# Interface review of a minibinder against a bacterial HD domain-containing protein

The starting design was a helical minibinder of 83 residues, set with its first two helices against a bacterial HD domain-containing protein.

Target sequence: MDARRGDWIQTYTLKQFWPLDPRPEDVDIQDIGHALSMQCRFTGHCHTFYSVAEHCVRVSERAGTLMQQIGGFSHDVMRAMQWGLLHDAAEAYLVDLARPVKHDESMAAYRRAERQVMIAVRAKFGLVGGLPDEVKDADNDLLWTEARDLFPSCHPAWTWRGEPLAERIQPMTQPEAKAAFLARFSVLFGAEVAR

Starting binder sequence: MTLEEFIQKELKGFWEFLTQDDDVDHGEDYENDGEHIRNYLDHKLKIFIKENKLDISNEEAMKVADIYIKEFLKELRAYRASR

Predicted starting complex, target first:
Amino acid sequence: MDARRGDWIQTYTLKQFWPLDPRPEDVDIQDIGHALSMQCRFTGHCHTFYSVAEHCVRVSERAGTLMQQIGGFSHDVMRAMQWGLLHDAAEAYLVDLARPVKHDESMAAYRRAERQVMIAVRAKFGLVGGLPDEVKDADNDLLWTEARDLFPSCHPAWTWRGEPLAERIQPMTQPEAKAAFLARFSVLFGAEVAR
Amino acid sequence: MTLEEFIQKELKGFWEFLTQDDDVDHGEDYENDGEHIRNYLDHKLKIFIKENKLDISNEEAMKVADIYIKEFLKELRAYRASR
């Protein structure tokens, strides 16, 4: 019997998941899609509900567009879209912490746990390499777009890097965001993703 | 692609993942990373063996992988120490 490190949580699909000892067989896209759709971005400080799941769908689409714009081959575009969709997957099990908290030196164990969950996610779904730069750029583009559309105004100390997208965000409901996330996963990973 | 070429390709991608941020976590034990890397490769090798119909057990493939994991971890530790 394998000893597991730490304690476990029950997931939406009724699995035991050990956040401090994650393994690929514990990971389930239904749990990820559900949990991310139940979490509000910006620690809930945006003007209306806007899920992490919807954010991931939009980052996935934007990252694919950015990779195409730099002349990426179809495989590179697919990889950028896949990573874009799953770049925040660890938050399904560990929740998103505000950046100033997460990056404090006292939170190294949390960052280590986040990395370890992503290792299990990478193995489960076949994510290749590390996070593409185009996903980081897409995430930044979405941050400014979300700041424009989801706050009544932005604090003047909040400085822009890059341009918000032309499209205005009209947030999905939680069920819509969950459905969009899972549908995009199915398109990008297909029936054989567990391979 | 040979088994060893596959292992090296996966570890190259894993290096990219582990070093892409300059996150300074100097207290991290390299053996802890080794456990997660082994779990990753165990999963990937099962798929690779099945898809390529290789006549080797996953257990034997993991013995091969452990040789490469040992060298990978030495390099990762040196990299982190230089940061």

Binder residues F14, F17, H36 and Y40 gathered around I119, on the target helix that also carries R115, Q116, R122 and A123. The loop between the two binder helices formed salt bridges with target R111 and K136. All structures and outcomes described here were computed, and none was checked by experiment.

## 1. Y40Q

Y40, on the binder's second helix, lay against target I119, R122 and A123. With glutamine in its place, the candidate scored far below the start. The complex could not be modelled with confidence, so loss of the broad aromatic surface is only a plausible cause.

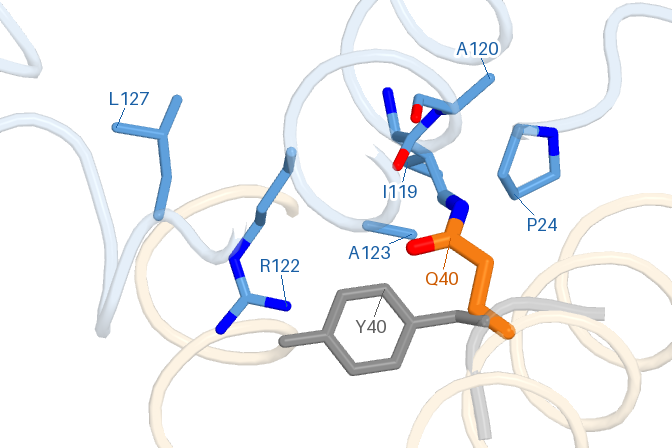
Y40Q near target I119, R122 and A123, with the old side chain in gray, the new one in orange and target residues in blue. Here and below, any dashes link polar atoms that lie close in one sampled model; the text goes by what most predictions agree on, which may be fewer bonds.

## 2. H36F

Phenylalanine replaced binder H36, a second-helix residue that touched target P22 and I119 and hydrogen-bonded to Q116. The replacement was predicted to be deleterious. No reliable placement emerged, but phenylalanine lacks the ring nitrogens needed for that hydrogen bond, which may have mattered.

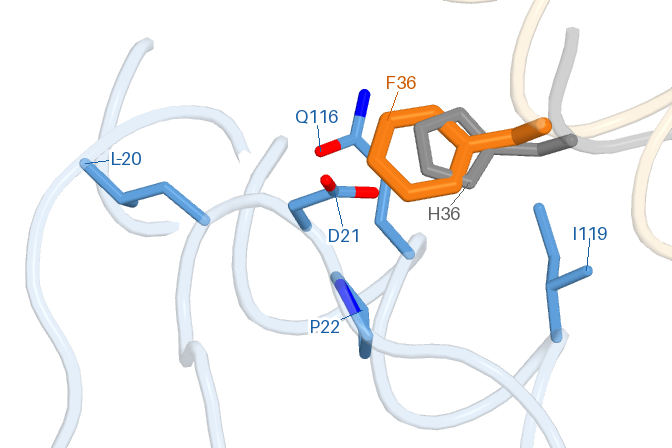
H36F beside target P22, Q116 and I119.

## 3. Q20S

In the binder's loop, Q20 rested against target G130 and L131 and hydrogen-bonded to the L131 backbone. The serine candidate scored below the start. Its position on the target was uncertain, though serine may simply be too short to reach that backbone.

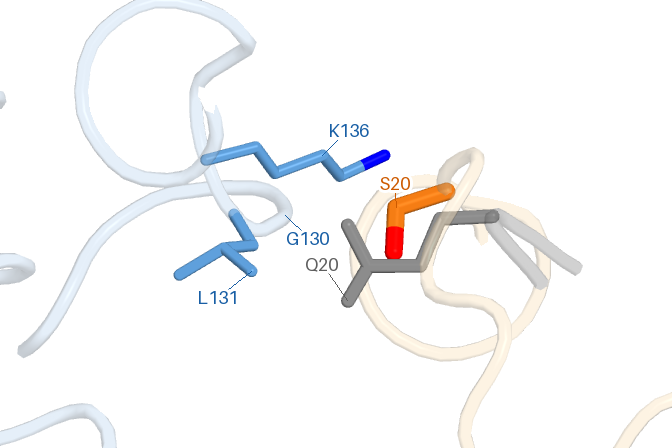
Q20S with target G130, L131 and K136.

## 4. Y40L

Leucine was substituted for binder Y40, whose ring covered target I119, R122 and A123. This was predicted to be strongly deleterious, and no dependable binding arrangement was found. Taken with the glutamine result, it suggested that the tyrosine's size or shape mattered beyond hydrophobicity alone.

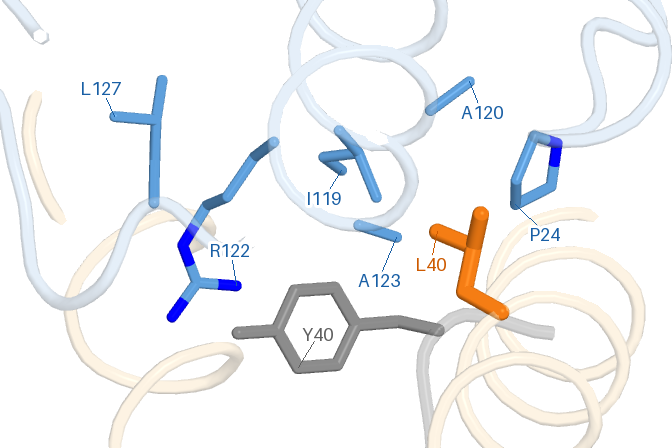
Y40L near target I119, R122 and A123.

## 5. E51L

E51, farther along the binder's second helix, had no consistent contact with the target. Changing it to leucine gave a candidate that scored below the start and could not be placed confidently. The contacts did not explain this result.

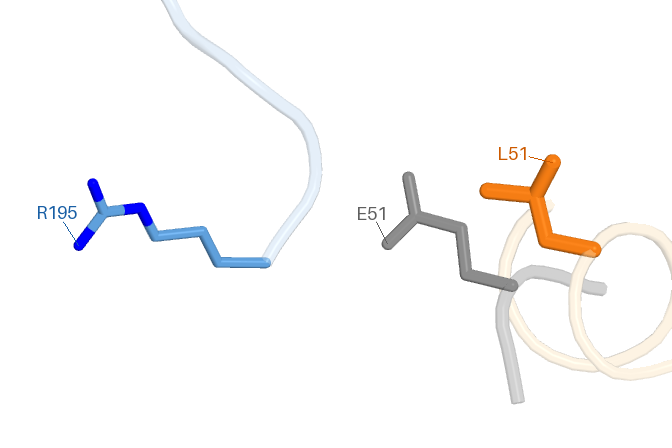
E51L shown with target R195.

## 6. F17L

F17, on the binder's first helix, nestled among target W83, R115, M118, I119, R122 and G130. Leucine here scored far below the start, which remained the best design so far. The modelled complex was unreliable, but a smaller side chain would probably fill this largely hydrophobic pocket less well.

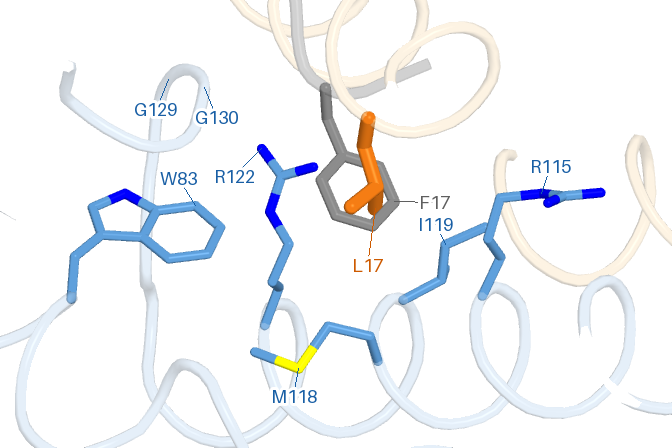
F17L among target W83, M118, I119 and R122.

## 7. E35R

This replacement reversed the charge of binder E35, a second-helix residue without a steady partner on the target. It was predicted to be strongly beneficial and was carried forward.

R35 formed salt bridges with target D2 and D21, hydrogen-bonded to the A3 backbone and leaned against R5. Binder H36 also gained contact with target D21. Pairing with the acidic residues apparently outweighed any repulsion from nearby target R5 and R23.

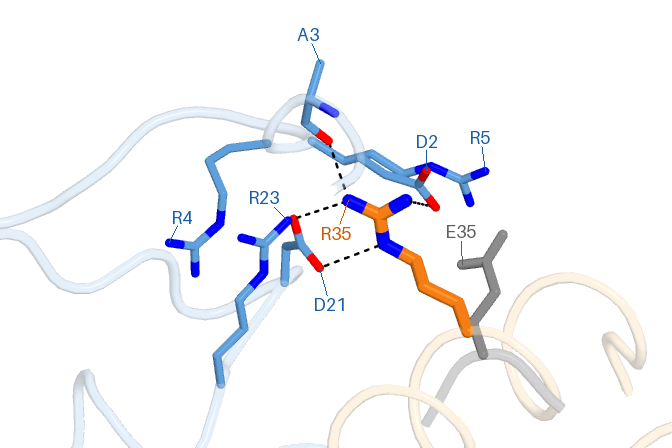
E35R with target D2, A3, R5, D21 and R23.

## 8. H43Y

In the design carrying R35, second-helix residue H43 touched target P24 and A123. The tyrosine candidate scored above that design and became the best so far. Y43 kept those contacts and extended to target E25 and K124, so the larger ring probably covered this patch more fully.

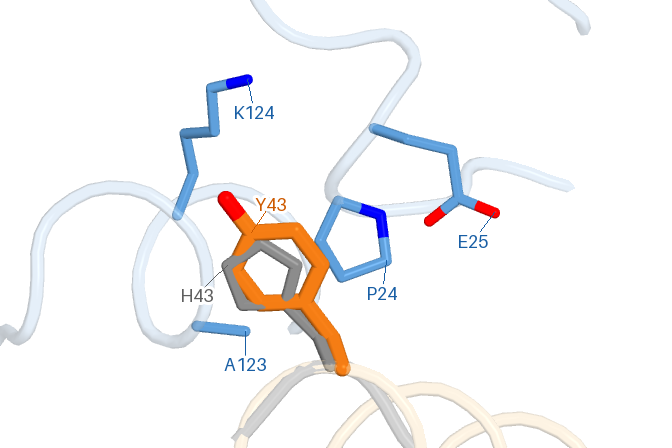
H43Y beside target P24, E25, A123 and K124.

## 9. Y43V

Valine then replaced binder Y43, which spanned target P24, E25, A123 and K124. The candidate scored far below the best design so far, and tyrosine stayed.

V43 reached only target P24, again suggesting that this position needed length and surface area. Elsewhere, binder D29 gained a salt bridge to target R5, while binder D21 lost its bridge to target K136.

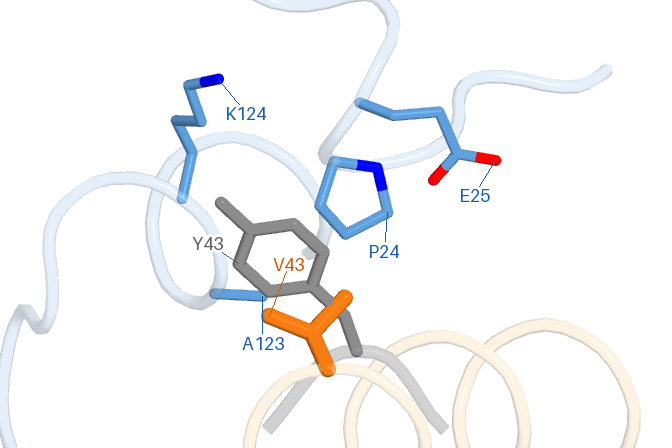
Y43V with target P24, E25, A123 and K124.

## 10. H36L

Binder H36, by now touching target D21, P22, Q116 and I119, was changed to leucine. The prediction was deleterious, so histidine was retained.

L36 met only target Q116, and neighbouring binder R35 lost its links to target D2 and A3. Since phenylalanine had also fared worse, this partly polar site seemed to prefer a ring capable of hydrogen bonding.

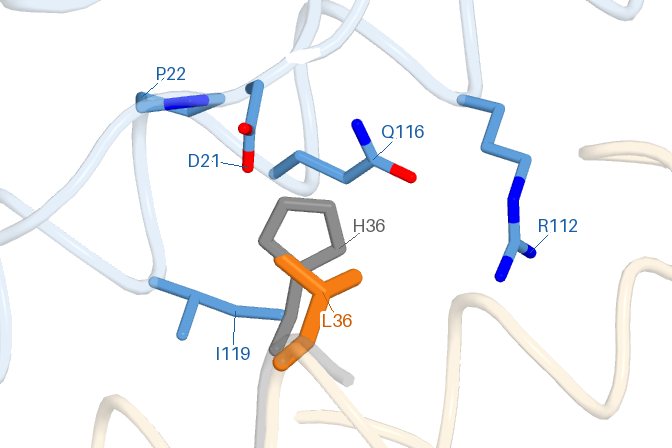
H36L near target D21, P22, Q116 and I119.

## 11. F14T

F14, on the binder's first helix, leaned on target I119. Its replacement with threonine was predicted to be beneficial, and T14 joined R35 and Y43 in the best design so far.

Both T14 and the backbone of binder G13 hydrogen-bonded to target R122. Binder D23 paired with target R111, although other contacts lapsed, including that of binder L18 with target R115. A small polar residue may have let the helix engage the arginine more closely.

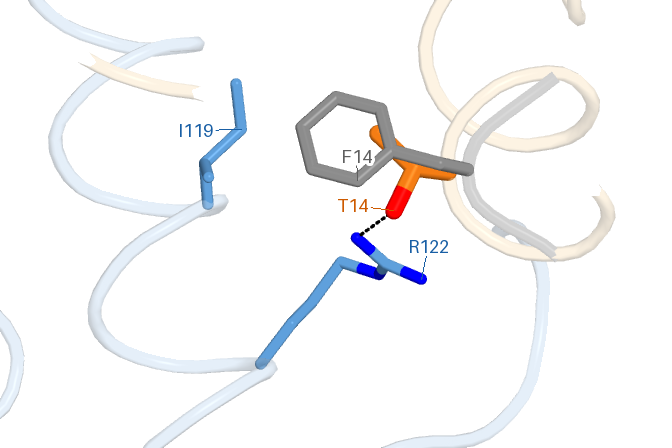
F14T beside target I119 and R122.

## 12. N39Y

Tyrosine replaced N39, which only grazed target D21, P22, R23 and P24 from the binder's second helix. The candidate scored about level with the best design so far and was not kept.

Y39 lay against target D21 and R23 and hydrogen-bonded to both. However, binder D23 and D25 lost contacts with target R111 and R112, respectively, so the gains and losses may have cancelled.

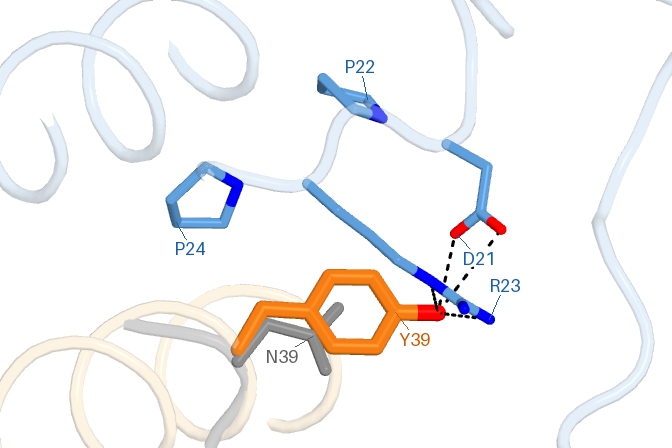
N39Y alongside target D21, P22, R23 and P24.

## 13. Y40Q

Glutamine was tried again at binder Y40, which still covered target I119, R122 and A123, now with T14, R35 and Y43 present. It scored below the best design so far.

Q40 kept contact with target I119 and A123 but not R122, and binder T14 lost its hydrogen bond to that arginine. The tyrosine ring may have helped hold R122 in place.

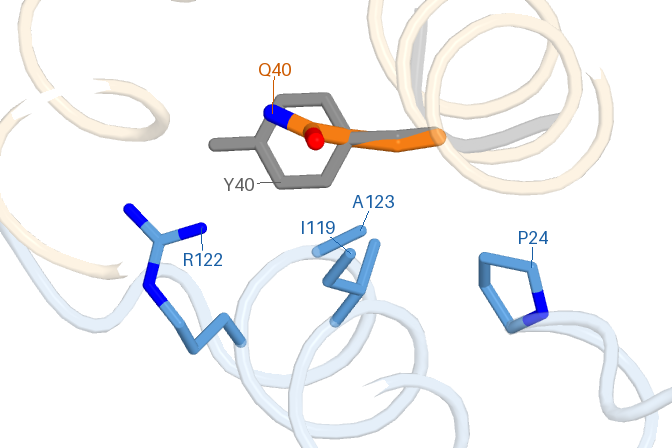
Y40Q with target P24, I119, R122 and A123.

## 14. F17D

Aspartate replaced binder F17 in the pocket lined by target W83, R115, M118, I119, R122 and G130. The effect was predicted to be strongly deleterious.

D17 formed a salt bridge with target R122 but gave up the rest of the pocket, and binder G13 lost its backbone hydrogen bond. The charge pair apparently could not make up for the lost hydrophobic packing.

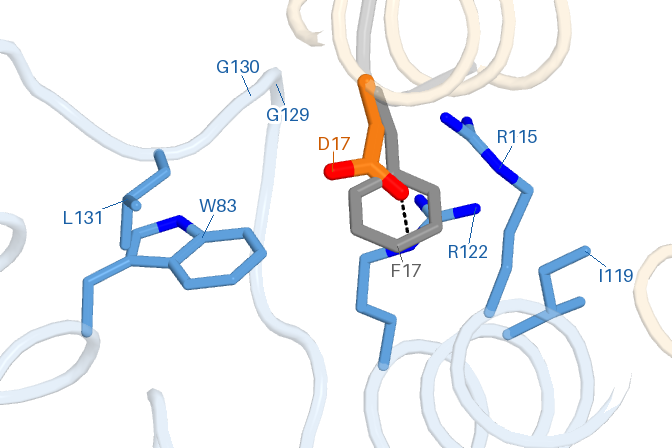
F17D among target W83, R115, I119 and R122.

## 15. F17L

Binder F17, in the same pocket between target W83 and the I119 helix, was changed to leucine with T14, R35 and Y43 in place. This candidate scored far below the best design so far.

L17 still touched target W83, M118 and I119 but no longer met R115, R122 or G130. Together with the earlier leucine and aspartate results, this suggested that the pocket needed the full aromatic ring.

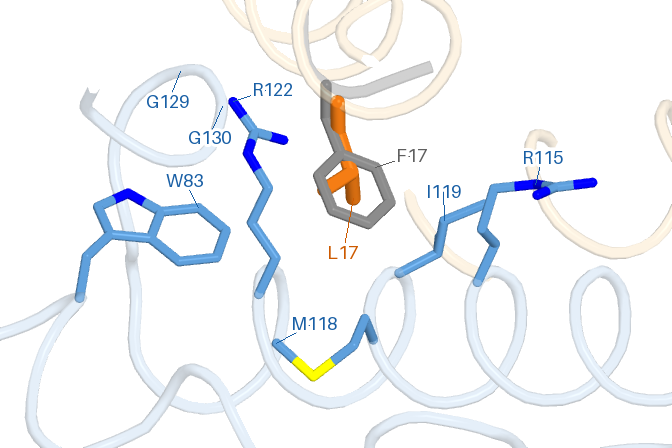
F17L with target W83, R115, M118, I119, R122 and G130.

## The resulting design and the target's preferences

The best design overall was candidate 11, combining F14T, E35R and H43Y. It scored far above the start, and its interface was predicted with confidence.

Final binder sequence: MTLEEFIQKELKGTWEFLTQDDDVDHGEDYENDGRHIRNYLDYKLKIFIKENKLDISNEEAMKVADIYIKEFLKELRAYRASR

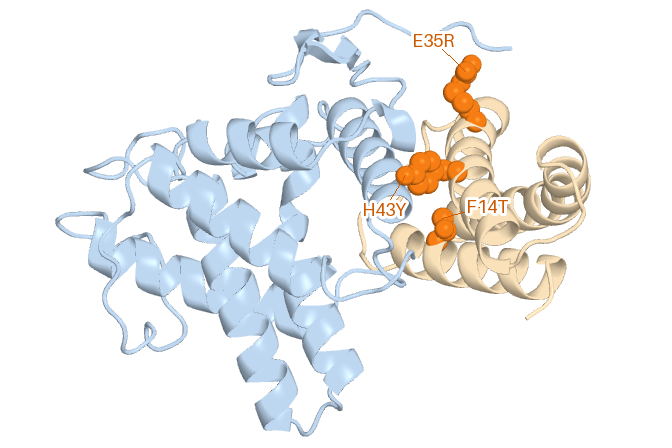
The whole final complex, with the target in pale blue, the binder in pale orange and side chains that differ from the start as orange spheres.

The predictions favored aromatic binder residues along the target's I119 helix: F17 in the pocket by W83, Y40 across I119, R122 and A123, and Y43 spanning P24 to K124. Around these they favored hydrogen-bonding side chains, with binder T14 reaching target R122, Q20 the L131 backbone and H36 the side chain of Q116.

Arginine was strongly preferred to glutamate at binder position 35, although its salt bridges were absent from the final model, leaving the reason uncertain. Binder D23, D25 and E28 faced target R111, R112 and R115 with complementary charge, but no replacement tested their contribution.

The predictions argued against smaller or nonaromatic side chains at binder positions 17, 40 and 43, purely hydrophobic ones at 36, serine at 20 and leucine at 51. Above all, they favored keeping the aromatic packing intact, even when giving it up offered a new salt bridge.